Biochemist: How does an antibody grip a surface that mixes acidic, basic and aromatic side chains, when every polar group it buries must give up water? That is the problem posed by this demethylase from Prevotellaceae.

The target sequence: METVENEKGFRVLKIDRTELLSKTARFGAVGVCDRCGHTPHTGYYVAVLNYWLCPACFRNWYQDAEHYEEDLAYEEKKYRSYRKLFTSADQEEQE

The starting Fv: VH: EVQLVESGGGLVQPGGSLRLSCAASGFTLDHNRTHWVRQAPGKGLEWVGWINEFIGKTDYADSVKGRFTISADTSKNTAYLQMNSLRAEDTAVYYCAREYQAREYWGQGTLVTVSS VL: DIQMTQSPSSLSASVGDRVTITCRASQDINDFLAWYQQKPGKAPKLLIYSADILRSGVPSRFSGSGSGTDFTLTISSLQPEDFATYYCQQAFGGSWTFGQGTKVEIK

In silico complex, binder last:
């Protein structure tokens, strides 16, 4: 899982399908793009949407997306909660 | 400015059918879901169902499952509620609500009256 | 199937009062809870989402708290325009369930 820097300042994580399934399948994740339903090898979690998107759907959304100040609190809350799913699993494994 | 307008409400006999529309206007939206919510006279809010407009996935409340169908035409930026086998208990104001990023928009509602 | 139980069903209060409305979910819904205000003849108005995030343009006298199964809407100093019906709503798992509503009336 890697942070994706972008000029619009959205909180985005690049997550391969294999890692997504290994960490979140027990919470009902099926590893499909939340917009088009395809099963990409690589996808992007977009916190302001609370979606994991394939590269094409991420690009299409990003092209016209605006980063509103009203959305920042929701985005940050979802971003931190989502990252905890991966961090908690790693900590349990290392103990 | 984003605006939602429901239409298609009216008087219909029990057992009849009616189709409601929820048209978005203003500019193109990137939607998560469109929901239908109803409110019987003097009663609370009741969720009817939703559609993910991009993949066509739907879900429904048990009270309407098998009788109501939600669909969308993304080229017209419009969602639909097809209501079949209508009952007196379906009498309500019907609202649509649409998600846009972390925000949510509601229409003004359209009245459906099911009566002999 | 997630049930939402609001308490109380109605209350009477005076301008300036602190008002508290509670909502209980039948299962853990994390923070997937919203609060709505509705006045007669109008569509519901979103006040709070994700349990504690205030919608833009909503007065700061409104606040939300809770997670899991127990949630609270608080109005710190009731104003004349706050007499309305309030609904909680869960959004866990994509379906919605509303509480039965709480009518706030002038004393």

Structural biologist: All structures and binding effects here are computed, not measured. Numbering is sequential along each chain. HC and LC mark the antibody's heavy and light chains, and unmarked residues are the target's. Each variant is compared with the parent, the best design so far.

Biochemist: Does HC F54->W + LC R55->Y hurt or help binding?

Structural biologist: It is predicted to hurt. HC F54, in CDR-H2, rests against R35, C36 and C57, while LC R55 has no steady partner. The variant cannot be placed reliably, and neither replacement can be singled out.

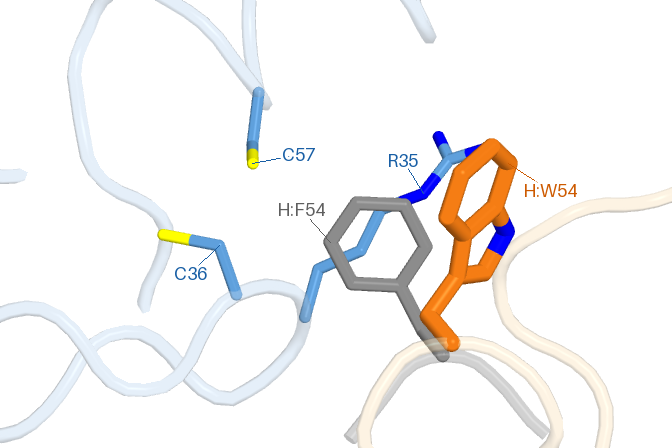
HC F54->W laid onto the parent's pose near R35, C36 and C57, with the old side chain gray, the new orange and target residues blue. In every panel, a dashed line is a polar contact in that particular model; the text follows the consensus of the predictions, so the two can differ.

Biochemist: Does HC R103->F + LC Y49->S + LC D52->S raise, lower or preserve binding?

Structural biologist: It lowers predicted binding sharply. The parent has salt bridges from HC R103 to D71 and LC D52 to K77, and LC Y49 lies against Y74. No dependable pose emerges, but removing both charges and that ring plausibly explains the drop.

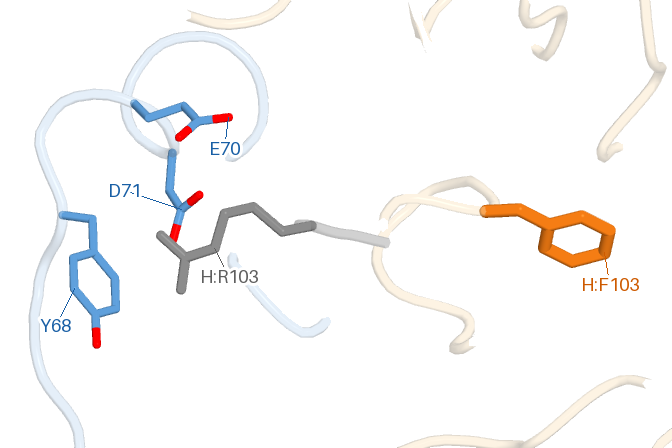
HC R103->F on the parent's pose, beside Y68, E70 and D71.

Biochemist: In which direction does HC H31->T push binding?

Structural biologist: Downward, in the prediction. This CDR-H1 histidine has no consistent contact and the variant's placement is uncertain, so the contacts offer no explanation.

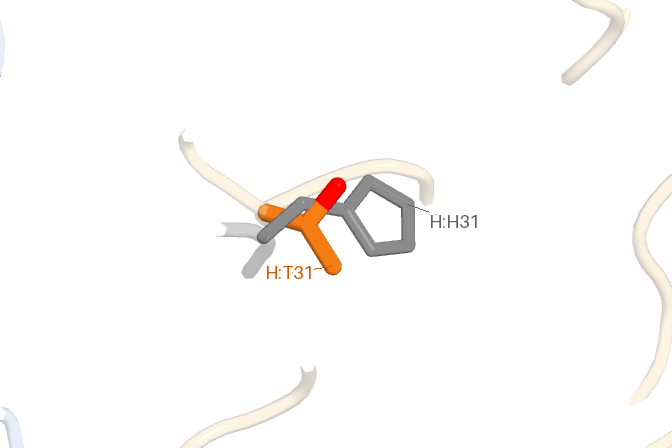
HC H31->T, with no target residue close enough to draw.

Biochemist: In what direction, if any, would LC F32->W move binding?

Structural biologist: Downward, as modelled. The CDR-L1 phenylalanine only grazes N50 and K78. An indole may be too bulky there, though no trustworthy pose confirms it.

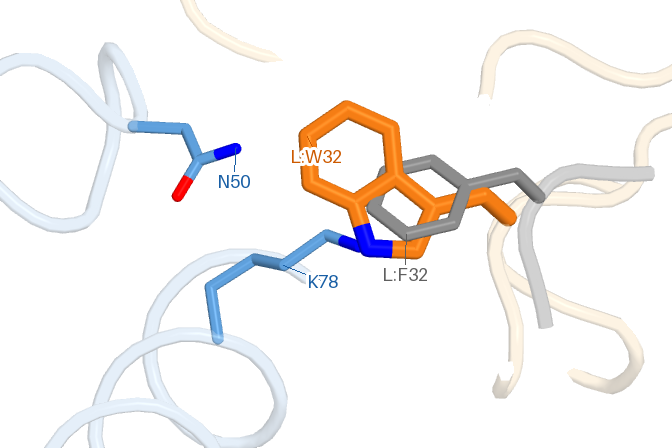
LC F32->W beside N50 and K78.

Biochemist: Does HC F54->L + LC D52->G hurt or help?

Structural biologist: It hurts predicted binding badly, leaving the pose unresolved. The ring against R35 and C36 goes, as does the carboxylate paired with K77. Either loss could matter.

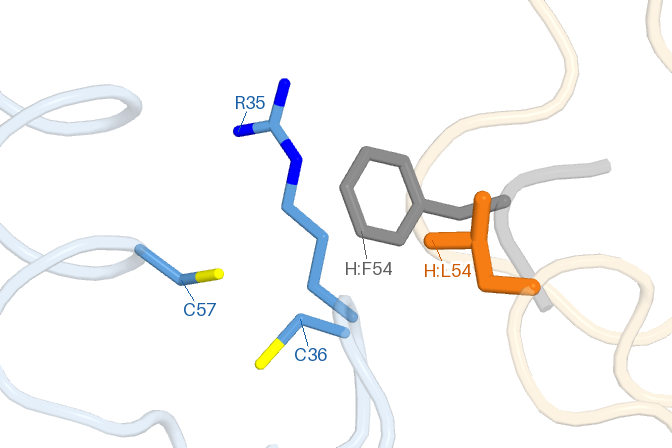
HC F54->L near R35, C36 and C57.

Biochemist: Does HC Y100->S raise, lower or preserve binding?

Structural biologist: It lowers computed binding greatly. This tyrosine merely brushes Y68, too little to explain the effect. It might support the shape of CDR-H3, but there is no reliable variant structure to consult.

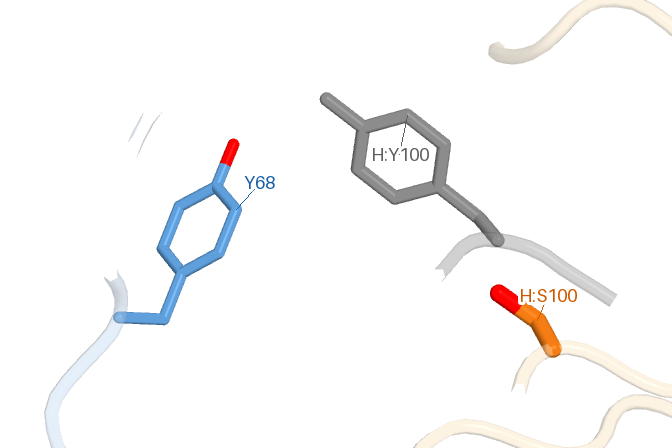
HC Y100->S beside Y68.

Biochemist: Which way does LC F32->Y push binding?

Structural biologist: Upward, by prediction, making this the parent. Where phenylalanine skims N50, tyrosine hydrogen-bonds to it. The added hydroxyl apparently suits that amide well enough to outweigh a lost contact between HC N32 and Y51.

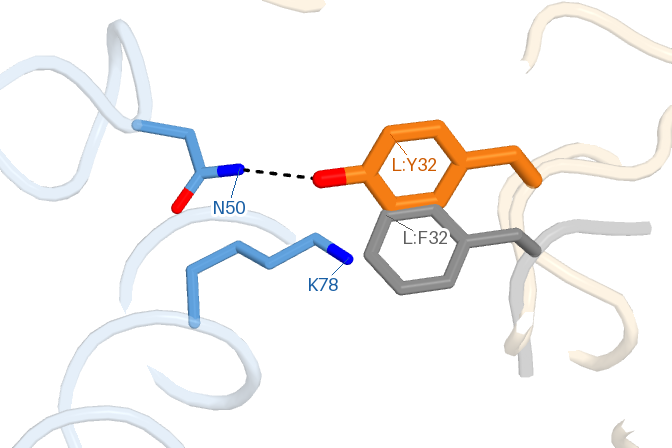
LC F32->Y beside N50 and K78.

Biochemist: Where, if anywhere, would LC D31->Q move binding?

Structural biologist: Far downward, as computed. The aspartate forms salt bridges with both K77 and K78. The new pose is uncertain, but neutral glutamine presumably cannot replace a negative charge beside two lysines.

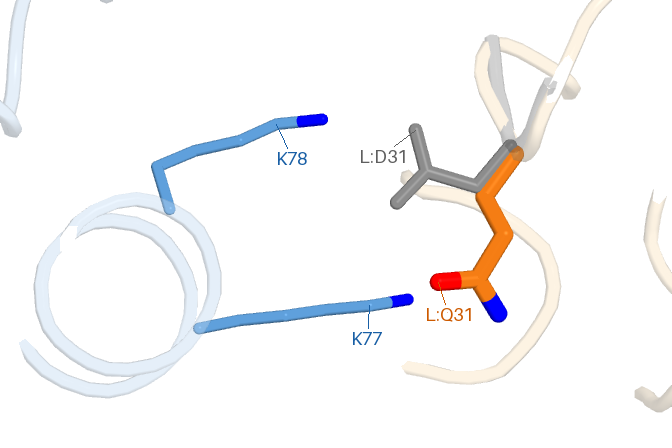
LC D31->Q on the parent's pose, with K77 and K78.

Biochemist: Does LC I53->W + LC S56->N help or hurt?

Structural biologist: It is expected to hurt severely. In CDR-L2, LC I53 fits against the helical residues A73, Y74 and K77, while LC S56 just reaches E70. Tryptophan may crowd the helix, although no pose is secure and the asparagine could contribute.

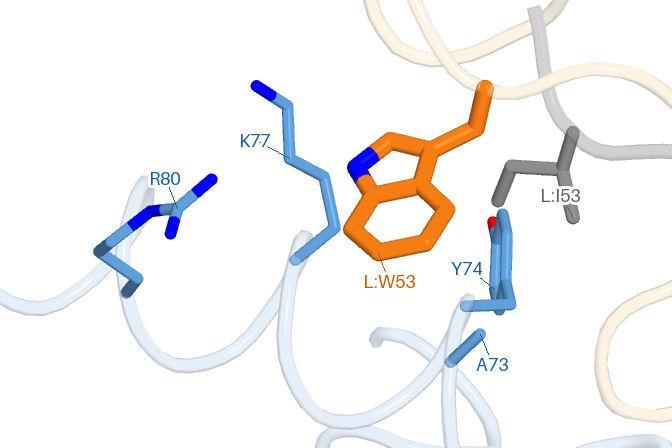
LC I53->W near A73, Y74, K77 and R80.

Biochemist: Is binding raised, lowered or preserved by LC Y32->D + LC Y49->F?

Structural biologist: Lowered, in the model. LC position 32 trades its hydrogen bond to N50 for a salt bridge with K78. LC F49 stays against Y74 but lacks the hydroxyl that bonds to the E70 backbone, and LC S50 loses its packing with Y74. A new salt bridge need not repay what is given up.

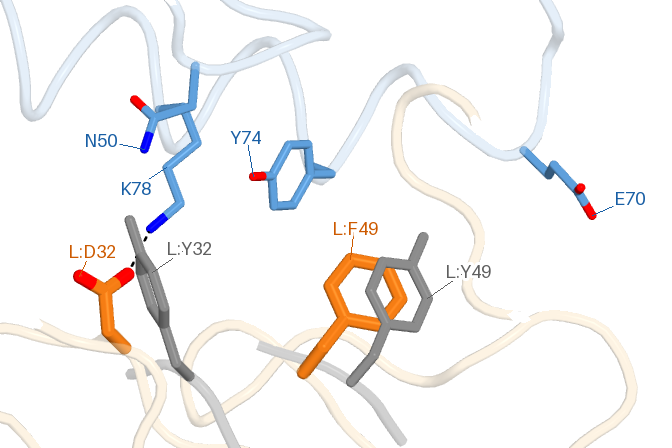
LC Y32->D + LC Y49->F with N50, E70, Y74 and K78.

Biochemist: In which direction does HC R103->I + LC S50->D push binding?

Structural biologist: Steeply downward, by prediction. HC R103 lies along Y68, E70 and D71, while LC S50 touches Y74 and hydrogen-bonds to K77. Without a firm pose, I can only infer that isoleucine suits the acidic patch poorly, or that aspartate is costly to bury beside Y74.

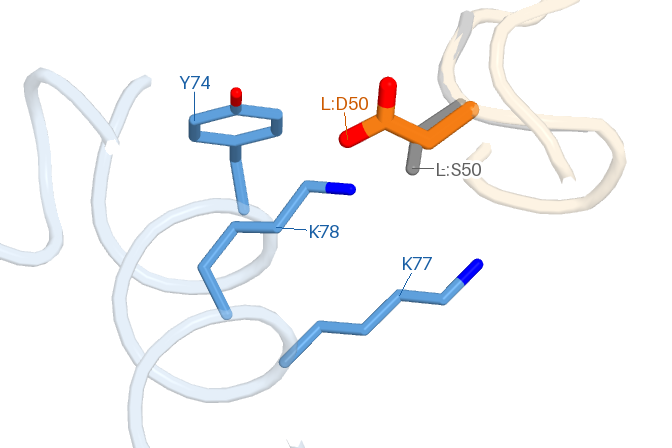
LC S50->D on the parent's pose, near Y74, K77 and K78.

Biochemist: How, if at all, would HC I55->E + HC A102->D + HC R103->M move binding?

Structural biologist: Far downward, as modelled, with no settled pose. HC I55 hardly reaches R35, but HC A102 sits against D71 and Y74. Adding an acid there while removing the neighbouring positive charge could repel D71.

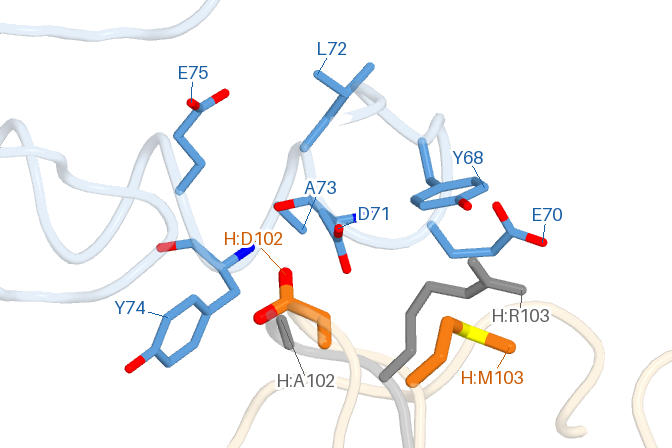
HC A102->D + HC R103->M on the parent's pose, near Y68, E70, D71 and Y74.

Biochemist: Does HC I55->V + HC R103->E + LC Y49->A hurt or help?

Structural biologist: It hurts computed binding greatly. HC I55 has little contact to lose, but glutamate would face E70 and D71, and alanine would cover less of Y74. Both are plausible causes, though the variant's placement is unclear.

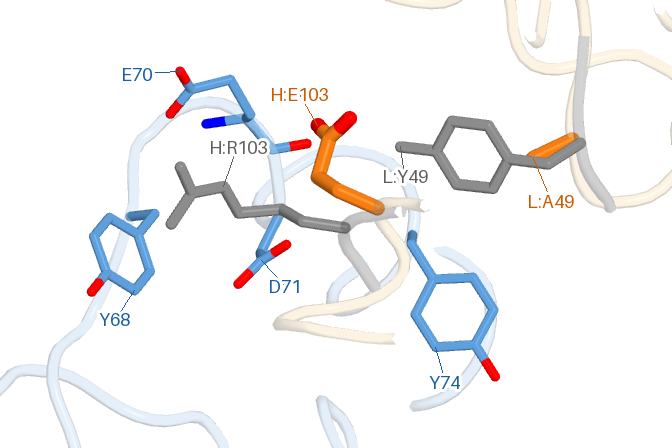
HC R103->E + LC Y49->A on the parent's pose, with Y68, E70, D71 and Y74.

Biochemist: Does LC Y49->L raise, lower or preserve binding?

Structural biologist: It raises predicted binding and is carried forward. Leucine at this framework position keeps the Y74 contact without the bond to the E70 backbone, so neither ring nor hydroxyl seems essential. Elsewhere, HC H31 gains a hydrogen bond to R35 and LC R55 a salt bridge with D71, perhaps because the interface settles differently.

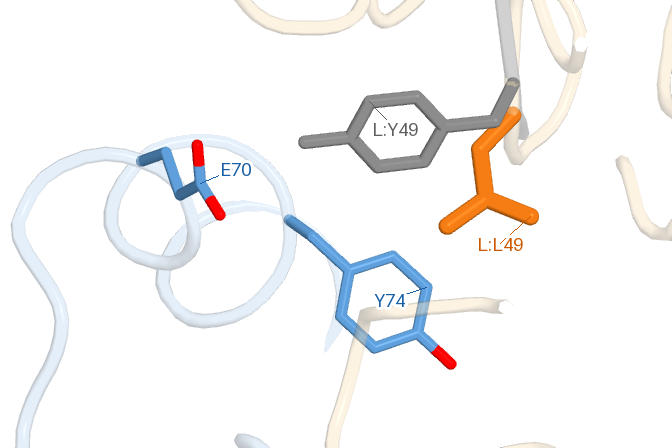
LC Y49->L beside E70 and Y74.

Biochemist: Which way does HC L29->D + HC H31->T + HC I55->N push binding?

Structural biologist: Upward, as computed, giving a new parent. HC D29 brushes W61, where leucine has no steady contact. HC T31 gives up histidine's hydrogen bond to R35 and contact with W61, resting on R35 and Y51. HC N55 keeps isoleucine's contact with C36 and adds a hydrogen bond to the R35 backbone.

HC N52 also bonds to the D34 backbone, while HC Q101 loses hydrogen bonds to W61 and D71. Amides pairing with the target loop's backbone may drive the gain, but no replacement is isolated. HC H31->T alone is unfavorable in the starting design, so it either depends on context or is outweighed here.

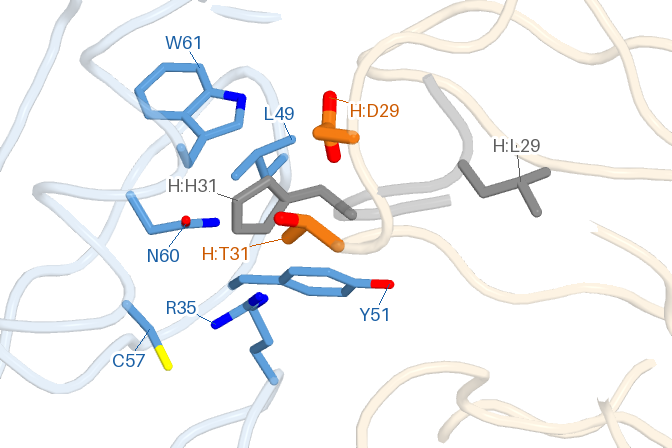
HC L29->D + HC H31->T near R35, Y51 and W61.

Biochemist: In what direction, if any, would HC R33->P + HC Y100->Q move binding?

Structural biologist: Upward, in the prediction, and both are kept. HC R33 grazes D34 and Y51, proline only Y51, and HC position 100 still just skims Y68. The benefit may be indirect, since HC Q101 gains packing against F10 and W61, and HC T28 against D64. Glutamine might support CDR-H3 where serine cannot, or proline might compensate.

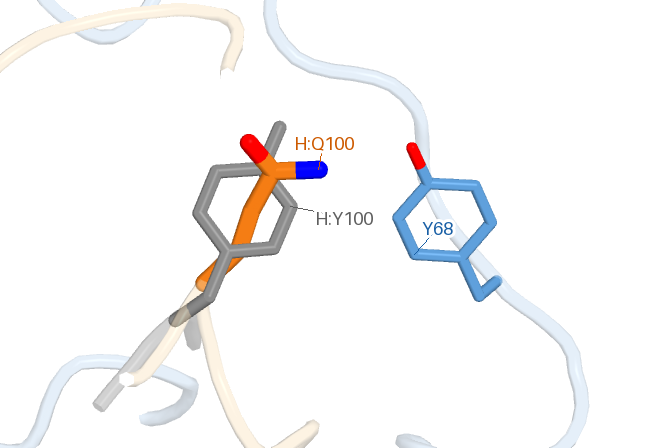
HC Y100->Q beside Y68.

Biochemist: Does HC N32->Y + LC S50->Y hurt or help?

Structural biologist: It is predicted to hurt badly. HC Y32 turns faint contacts with L49 and Y51 into packing against L49 and a hydrogen bond to W61. LC Y50 keeps serine's contacts, adding a hydrogen bond to Y74 and contact with K78, and HC R103 gains a salt bridge with D71. Yet HC Q101 loses its packing with F10, W61 and Y68, suggesting that the added bulk dislodges something more valuable.

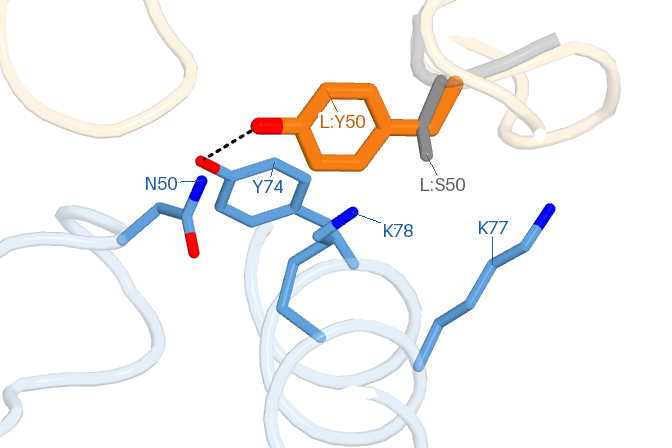
LC S50->Y near N50, Y74, K77 and K78.

Biochemist: Which design comes out best overall?

Structural biologist: The one carrying HC L29->D + HC H31->T + HC R33->P + HC I55->N + HC Y100->Q + LC F32->Y + LC Y49->L. Its predicted binding is far better than the start's, and its interface is modelled with confidence.

Its sequence: VH: EVQLVESGGGLVQPGGSLRLSCAASGFTDDTNPTHWVRQAPGKGLEWVGWINEFNGKTDYADSVKGRFTISADTSKNTAYLQMNSLRAEDTAVYYCAREQQAREYWGQGTLVTVSS VL: DIQMTQSPSSLSASVGDRVTITCRASQDINDYLAWYQQKPGKAPKLLILSADILRSGVPSRFSGSGSGTDFTLTISSLQPEDFATYYCQQAFGGSWTFGQGTKVEIK

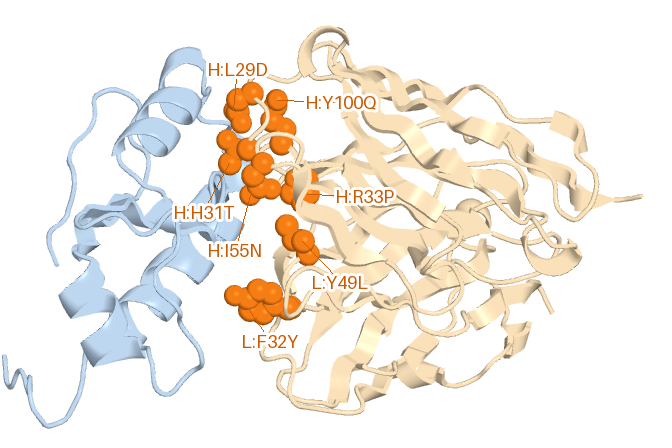
The whole final complex, with the target pale blue, the binder pale orange and side chains that differ from the start as orange spheres.

Biochemist: What does this target want from a binder?

Structural biologist: The predictions favor matched charges: LC D31 and LC D52 at the K77/K78 patch, HC D30 at R35, and LC R55 at E70 and D71. In CDR-H3, they favor HC Q101 nestled among F10, V48, L49, W61 and Y68, hydrogen-bonding to W61, D71 and the E66 backbone, with HC R103 against Y68. Around Y74 they favor modest side chains: HC A102, LC L49, LC S50 and LC I53. Polar groups complete the fit, with LC Y32 bonding to N50, and HC N52 and HC N55 to the R35 backbone beside the ring of HC F54.

Single replacements argue against neutralizing LC D31, tryptophan at LC position 32 and serine at HC position 100. Combined replacements argue, less certainly, against acids facing E70 and D71, extra bulk beside Y74, and new contacts gained at the expense of HC Q101's packing.